The target was a KTSC domain-containing protein from Halobacteria.

Target sequence: MNREPVSSSNLSSVGYDQSNQILEIEFHGGRVYQYFDVPSRVHQALMNASSHGKYFHRNIKDNYNYNQIR

Starting antibody Fv: VH: EVQLVESGGGLVQPGGSLRLSCEASEIDISFKTLNWVRQAPGKGLEWVSIIWYDGDTDYADSVKGRFTISRDNSKNTMYLQMNSLRAEDTAVYYCARLEGYGSKLFWGQGTLVTVSS VL: QSVLTQPPSVSAAPGQKVTISCSGSSSNIEEATVSWYQQLPGTAPKLLIYDTSKRASGIPDRFSGSKSGTSATLGITGLQTGDEADYYCGTIDLKTGLPVFGGGTKLTVL

A model of the two together, with the target as the first chain:
Amino acid sequence: MNREPVSSSNLSSVGYDQSNQILEIEFHGGRVYQYFDVPSRVHQALMNASSHGKYFHRNIKDNYNYNQIR
Amino acid sequence: EVQLVESGGGLVQPGGSLRLSCEASEIDISFKTLNWVRQAPGKGLEWVSIIWYDGDTDYADSVKGRFTISRDNSKNTMYLQMNSLRAEDTAVYYCARLEGYGSKLFWGQGTLVTVSS
Amino acid sequence: QSVLTQPPSVSAAPGQKVTISCSGSSSNIEEATVSWYQQLPGTAPKLLIYDTSKRASGIPDRFSGSKSGTSATLGITGLQTGDEADYYCGTIDLKTGLPVFGGGTKLTVL
Repeated sequence: MNREPVSSSNLSSVGYDQSNQILEIEFHGGRVYQYFDVPSRVHQALMNASSHGKYFHRNIKDNYNYNQIR
Repeated sequence: EVQLVESGGGLVQPGGSLRLSCEASEIDISFKTLNWVRQAPGKGLEWVSIIWYDGDTDYADSVKGRFTISRDNSKNTMYLQMNSLRAEDTAVYYCARLEGYGSKLFWGQGTLVTVSS
Repeated sequence: QSVLTQPPSVSAAPGQKVTISCSGSSSNIEEATVSWYQQLPGTAPKLLIYDTSKRASGIPDRFSGSKSGTSATLGITGLQTGDEADYYCGTIDLKTGLPVFGGGTKLTVL
């Protein structure tokens, strides 16, 4: 999955698969997680937020099933 | 140049139905976010409905259950099916394309819907 | 009631400067990006400013945008009679993920 770099103290890059609703996040340090069943409105809100890390922590981290892939 | 052209507006009685169309050119609307926004005469902009790039939809409370947004990718066209129309639905209806992830909207020219006896 | 609050009207003479405010909340203006739209009489809205401070293509640099806290500002310098229009702020409310607009501001150039 292609990821776009983001300017964040916690997140390094973000990707989204709209067909399968998978949000993929690379954290600083190189760990990569996939979050499942993430609607496009949440992905858009993450990308629009002035603090990607704050939005992720509040709205994504504990609200979606995930798998660490790296 | 990208263009959005609305059509299907007109005069309709309360309780009636209309289907609005928004035909896009120079852009493929597959997996794009598109909005309907309306403006009553002399009033401000009111968001009505959105179809997201994953195909999910959302509606303003004032139109839930009465309006249905959809798109037909083969015709490069978005629709708004409006049922059980009321006088307060009278407005110019704009199709608006969201570009990128911000609130960056590009607007069509609008189509007028008048709901009157 | 619009989610975002704008003054109903502002006015200034040709060549002068004006600012238009847009007040919101932490979940929209403060934490998300702001856009501004110009609606000339009898026409559709046109994007002026996106990402809070970036001008849309073809918009002269006398239009500027900024924000502080829960308030955003559109600045217009060197006013021209052709700038008479309604101006709307817009953003995404991060709680809902949905677009929200201000009530609009009528600019009169006297």

All structures and binding effects described here were computed predictions, and none was measured.

Round 1 made the edit H:Gly100→Pro in CDR-H3 (H: and L: mark the antibody's heavy and light chains, each numbered sequentially; unprefixed residues are the target's). The glycine had no steady contact with the target. With proline in place, predicted affinity rose, and this design became the baseline. The backbone of H:Pro100 hydrogen-bonded to Gln44 and Asn48 on a target helix, and H:Glu99, H:Gly102 and H:Ser103 gained backbone bonds there too, although H:Tyr53 and H:Tyr101 lost some contacts. Proline restricts backbone motion, so it probably held the loop in a shape suited to the helix.

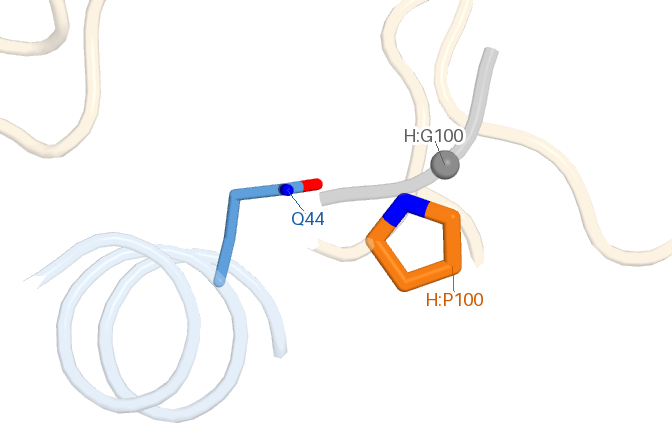
H:Gly100→Pro beside Gln44, with the old side chain in gray, the new one in orange and target residues in blue. Each close-up shows one of several predicted models, with close polar atoms joined by dashes; the description keeps to bonds found in a majority of the models.

Round 2 combined L:Thr33→Lys in CDR-L1 with L:Leu94→Val in CDR-L3. The threonine hydrogen-bonded to the backbone of Asn48, and the leucine packed against Ala45, Ala49 and Tyr55. Applied to the baseline, the pair was predicted to be strongly detrimental to binding. The lysine reached Met47, Asn48 and Ala49, but the shorter valine kept only Tyr55. Uncovering the two alanines may have cost more than the lysine added.

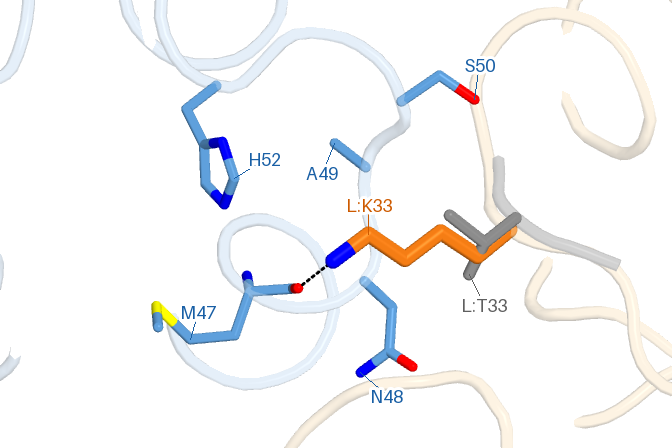
L:Thr33→Lys with Met47, Asn48, Ala49, Ser50 and His52.

Round 3 tried H:Phe31→Tyr in CDR-H1, where the ring lay against Gln18, and L:Thr33→Val at the Asn48 contact. These edits probably left the antibody binding more tightly, and both entered the baseline. The tyrosine still rested on Gln18. The valine kept the backbone-to-backbone bond with Asn48 and replaced threonine's other hydrogen bond with packing. A nonpolar group of similar shape may have suited that spot, though either edit could have supplied the gain.

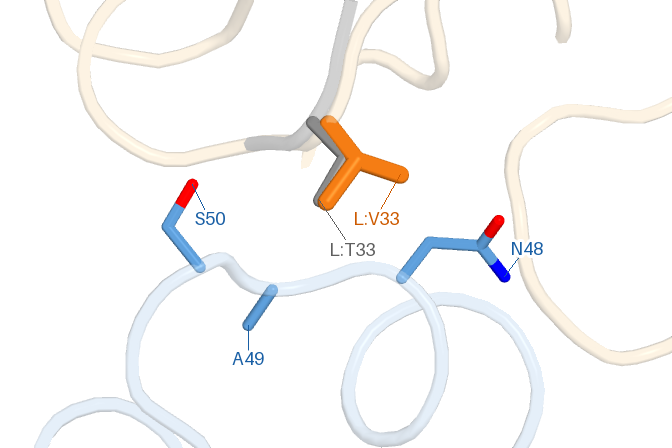
L:Thr33→Val with Asn48, Ala49 and Ser50.

Round 4 introduced H:Ser30→Arg, H:Ser103→Ala and L:Val33→Ser. H:Ser30 had no steady contact, H:Ser103 bonded to Asn48 through its backbone, and L:Val33 packed on the same residue. The prediction for the trio: binding down against the baseline. The arginine gained a backbone bond to Gln18, the alanine kept its own to Asn48, and the new serine traded packing for a hydrogen bond. H:Trp52 also lost its packing on Gln44, and H:Tyr53 on His43, suggesting that the added polar contacts did not repay the lost fit.

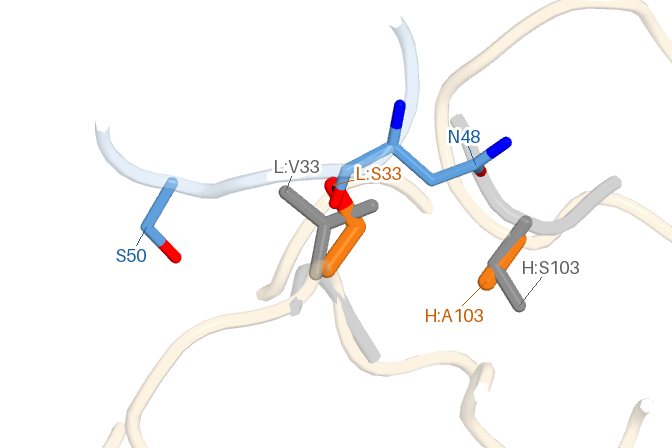
L:Val33→Ser and H:Ser103→Ala with Asn48 and Ser50.

Round 5 made H:Trp52→Asp and H:Asp56→Ala in CDR-H2, along with H:Pro100→Lys. The tryptophan covered Ser40, Arg41 and Gln44, the aspartate only grazed Gln21 and Pro39, and the proline bonded to Gln44 and Asn48. Placed in the baseline, these edits shifted predicted binding unfavorably. H:Asp52 formed a salt bridge with Arg41, H:Ala56 made little contact, and H:Lys100 kept only the Asn48 bond. One charge pair probably could not replace both a broad aromatic surface and a constrained loop.

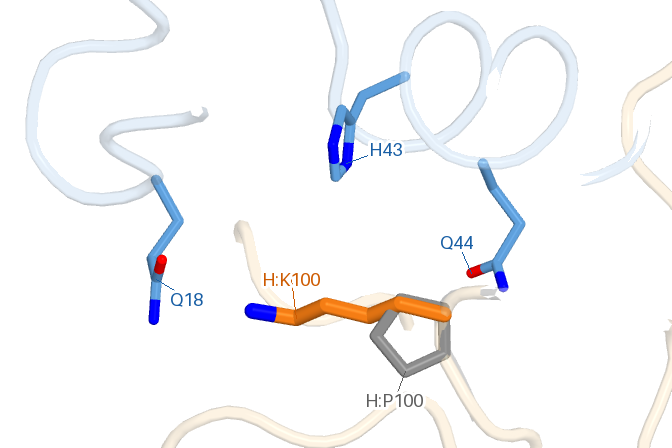
H:Pro100→Lys with Gln18, His43 and Gln44.

Round 6 paired H:Leu98→Val with H:Pro100→Glu, changing a residue that packed on Gln44 and one that bonded to Gln44 and Asn48. With both made, binding would probably have been severely compromised. The valine scarcely reached Gln44, the glutamate had no steady contact, and H:Glu99 and H:Gly102 lost their backbone bonds to the helix. Much of the network seen in round 1 had come apart, plausibly because the loop was less well braced.

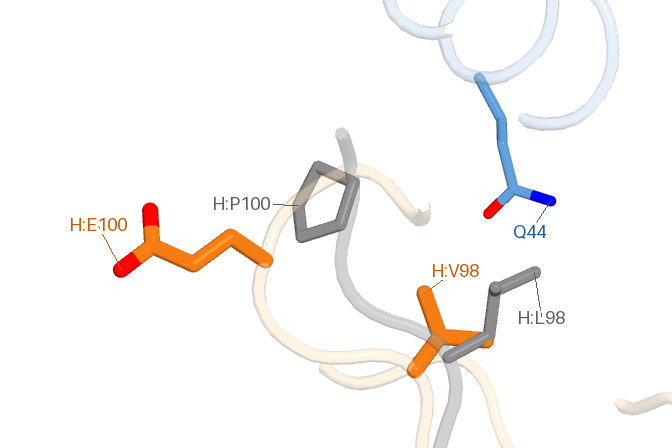
H:Pro100→Glu and H:Leu98→Val with Gln44.

Round 7 tested L:Leu94→Met alone, at the patch formed by Ala45, Ala49 and Tyr55. When methionine went in, predicted affinity fell sharply. It kept all three contacts and added Asn48, while H:Pro100 lost its bond to Gln44. The contacts hardly explained so large a drop. Leucine's branched shape may have fitted better than a longer, more flexible chain.

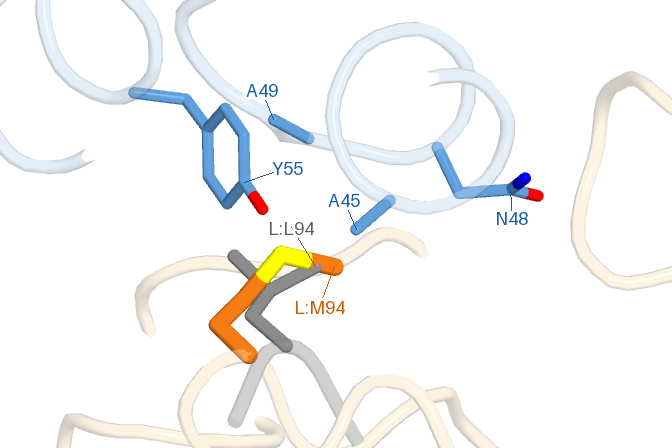
L:Leu94→Met with Ala45, Asn48, Ala49 and Tyr55.

Round 8 combined H:Tyr101→Phe with L:Thr96→Ser. The tyrosine only brushed Gln44, Met47 and Asn48, and the threonine was similarly peripheral to Arg41. The pair was predicted to be detrimental to binding. The phenylalanine packed on Met47 and the serine stayed marginal, so the contacts offered no clear reason.

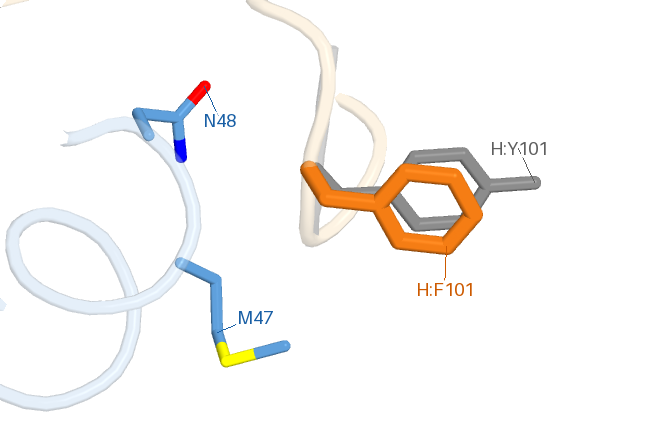
H:Tyr101→Phe with Met47 and Asn48.

Round 9 made the single edit H:Leu98→Ser, where the leucine packed on Gln44. It probably left the antibody binding far less tightly. The serine hardly met Gln44, and H:Tyr53, H:Glu99 and H:Pro100 all lost hydrogen bonds to that residue, despite new bonds from H:Ser103 and L:Gly97. As round 6 had also suggested, leucine's bulk seemed to support the surrounding polar contacts.

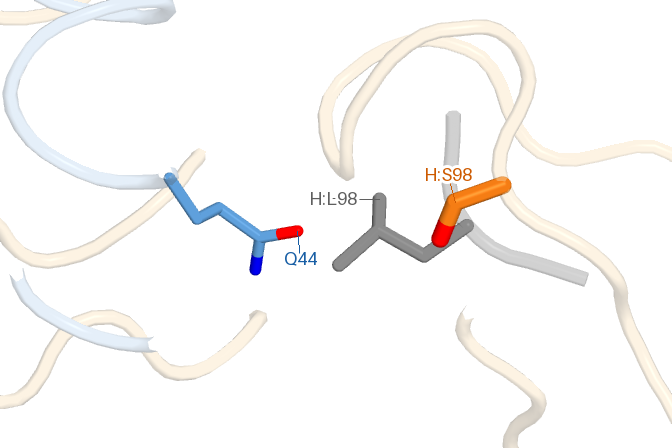
H:Leu98→Ser with Gln44.

Round 10 returned to H:Tyr101→Phe, now with L:Gly97→Ser. The tyrosine lay loosely near Met47, and the glycine skimmed Arg41, Gln44 and Ala45. The modelled result: binding down from the baseline. The phenylalanine again packed on Met47, and the serine packed on Arg41 and bonded to its backbone, but H:Gly102 lost its bond to Asn48. Two declines with phenylalanine hinted that position 101 preferred a polar tip, although that edit was never tested alone.

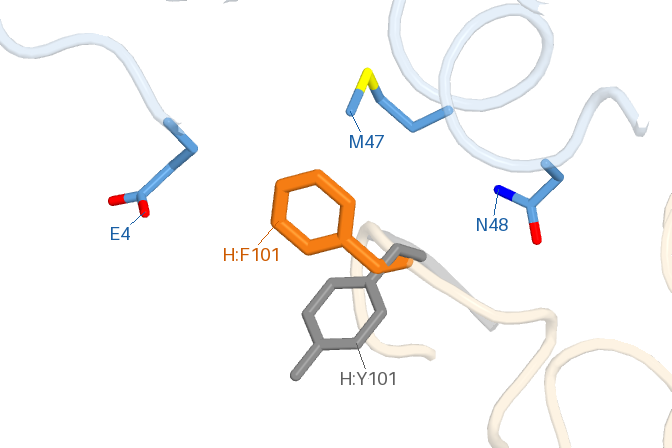
H:Tyr101→Phe with Glu4, Met47 and Asn48.

Round 11 brought together H:Tyr53→Ala, H:Tyr101→Arg and H:Ser103→Ala. H:Tyr53 packed on Tyr16, Ser40 and His43 and hydrogen-bonded to His43 and the Gln44 backbone. H:Tyr101 made only glancing contacts, and H:Ser103 had its backbone bond to Asn48. Together the edits shifted predicted binding favorably, and all three joined the baseline. H:Arg101 packed on Met47, formed a salt bridge with Glu4 and bonded to the Pro5 backbone. H:Ala53 touched Gln18 instead of the tyrosine's partners, and H:Ala103 kept the backbone bond. Arginine's long stem and charged tip offered a plausible explanation, but its share could not be separated.

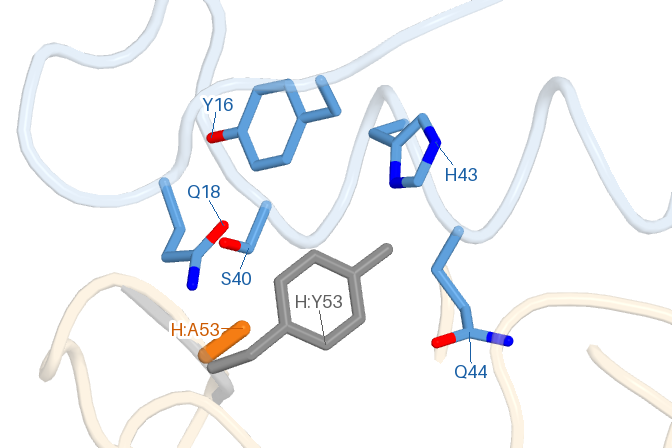
H:Tyr53→Ala with Tyr16, Gln18, Ser40, His43 and Gln44.

Round 12 tried H:Asp54→Tyr and H:Gly102→Gln. The aspartate packed on Gln18 and Ser40 and hydrogen-bonded to Gln21 and to both side chain and backbone of Ser40. The glycine bonded to Asn48. With these edits, binding would probably have been badly compromised. The tyrosine lay against Gln18 and Ser19 without the Gln21 and Ser40 bonds, the glutamine lost the Asn48 bond, and a salt bridge from H:Asp56 to Arg41 disappeared. Both positions may have been too confined for larger residues.

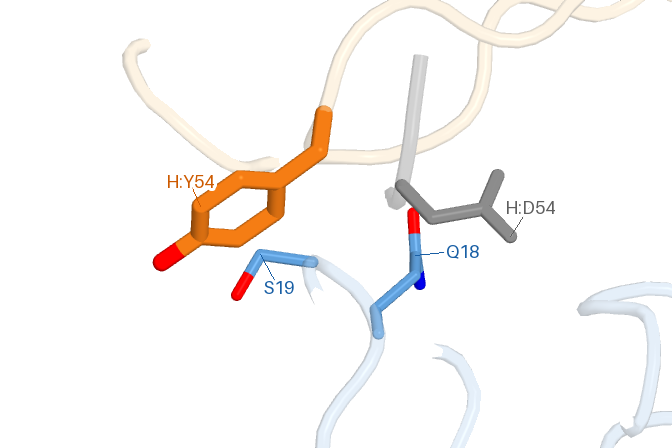
H:Asp54→Tyr with Gln18 and Ser19, the old binder laid onto the new pose.

Round 13 paired H:Asp54→Thr, at the same hydrogen-bond cluster, with L:Val33→Glu, where valine packed on Asn48. With the two in place, predicted affinity dropped steeply. The threonine merely packed on Gln21, the glutamate exchanged Asn48 packing for contacts with Ser50, and the H:Asp56 salt bridge was lost again. Since even a small polar substitute missed the Ser40 bonds, the carboxylate probably mattered as well as size.

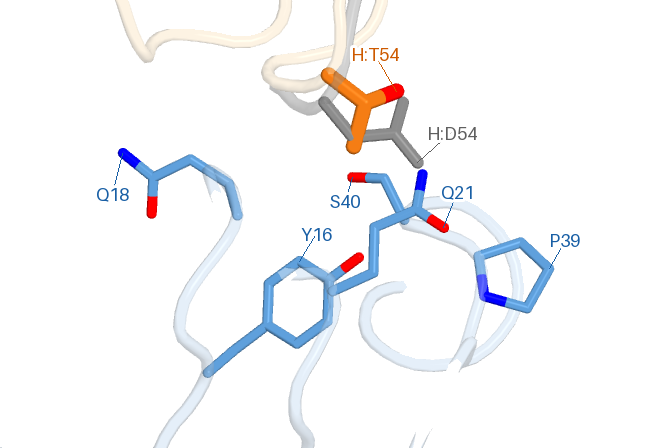
H:Asp54→Thr with Tyr16, Gln18, Gln21, Pro39 and Ser40.

Round 14 made H:Asp56→Ala and L:Glu30→Thr. The aspartate paired with Arg41, while the glutamate only skirted Ser50. The edits were predicted to be about neutral for binding and were not kept. The alanine made no steady contact, and the threonine remained peripheral. The salt bridge thus seemed dispensable, perhaps because H:Asp58 also paired with Arg41 in the baseline.

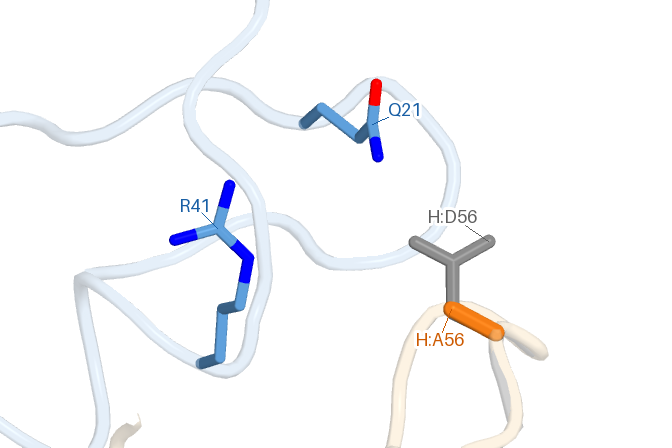
H:Asp56→Ala with Gln21 and Arg41.

Round 15 combined H:Tyr31→Pro with L:Ala32→Gly. The tyrosine packed on Gln18, and the alanine sat loosely beside Asn48, Ala49 and Ser50. The antibody probably bound about as tightly as before, and the baseline stayed unchanged. The proline only grazed Gln18 and the glycine was as marginal as the alanine, suggesting that neither side chain had contributed much.

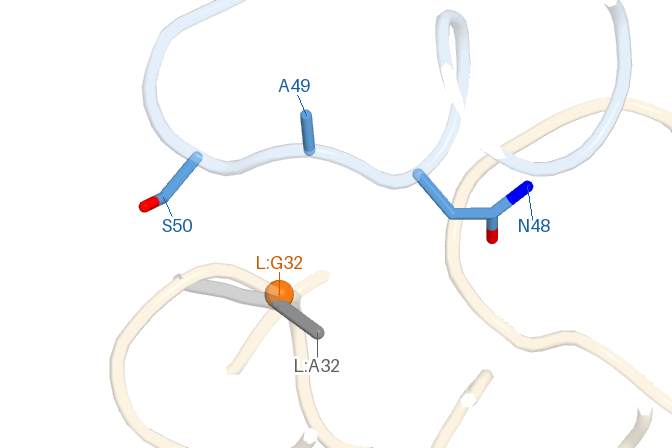
L:Ala32→Gly with Asn48, Ala49 and Ser50.

Round 16 introduced H:Ala53→Gln, H:Arg101→Pro and L:Ile92→Gly. The alanine touched Gln18, the arginine engaged Glu4, Pro5 and Met47, and the isoleucine packed on Asn48. The prediction: binding far down against the baseline. The glutamine kept Gln18, but the proline retained only Met47 and the glycine had no steady contact. H:Pro100 and H:Gly102 also lost their bonds to Asn48. Weakening the hold on both Glu4 and Asn48 was the likely cost.

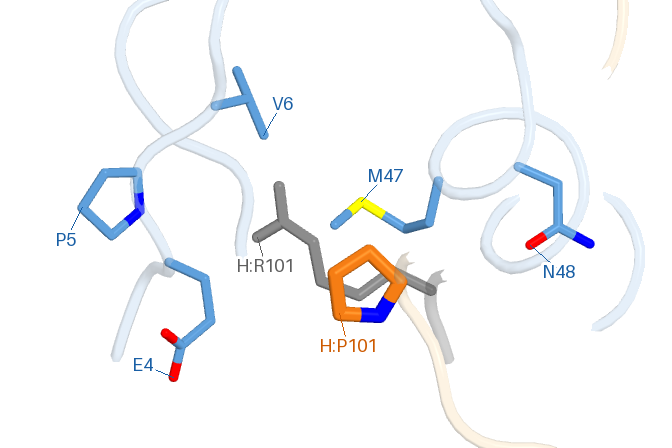
H:Arg101→Pro with Glu4, Pro5, Val6, Met47 and Asn48.

The best design came from round 11 and carried H:Phe31→Tyr, H:Tyr53→Ala, H:Gly100→Pro, H:Tyr101→Arg, H:Ser103→Ala and L:Thr33→Val. It was predicted to bind far better than the starting antibody, with a confidently modelled interface.

Final sequence: VH: EVQLVESGGGLVQPGGSLRLSCEASEIDISYKTLNWVRQAPGKGLEWVSIIWADGDTDYADSVKGRFTISRDNSKNTMYLQMNSLRAEDTAVYYCARLEPRGAKLFWGQGTLVTVSS VL: QSVLTQPPSVSAAPGQKVTISCSGSSSNIEEAVVSWYQQLPGTAPKLLIYDTSKRASGIPDRFSGSKSGTSATLGITGLQTGDEADYYCGTIDLKTGLPVFGGGTKLTVL

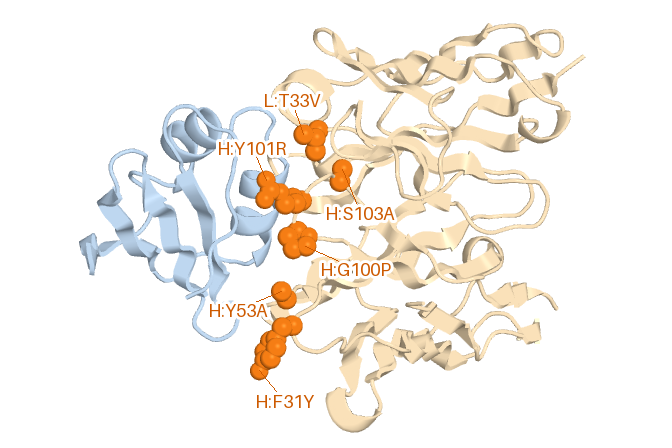
The whole final complex, with the target in pale blue, the binder in pale orange and side chains that differ from the start as orange spheres.

Overall, the predictions favored a close fit to the target helix around Gln44 and Asn48. Single edits gave the clearest evidence: proline at H:100 to shape the backbone bonds, leucine at H:98 against Gln44, and leucine at L:94 over Ala45, Ala49 and Tyr55. Combined edits pointed less firmly to aspartate at H:54 for Ser40 and Gln21, a broad aromatic at H:52, arginine at H:101 spanning Met47 and Glu4, glycine at H:102, and branched nonpolar residues at L:33 and L:92 beside Asn48. The ring at H:31 and the charge at H:56 appeared optional, and H:53 tolerated alanine. The predictions argued against changing either leucine, even conservatively, against disturbing the CDR-H3 backbone bonds, and against giving up snug packing just to add a hydrogen bond or salt bridge.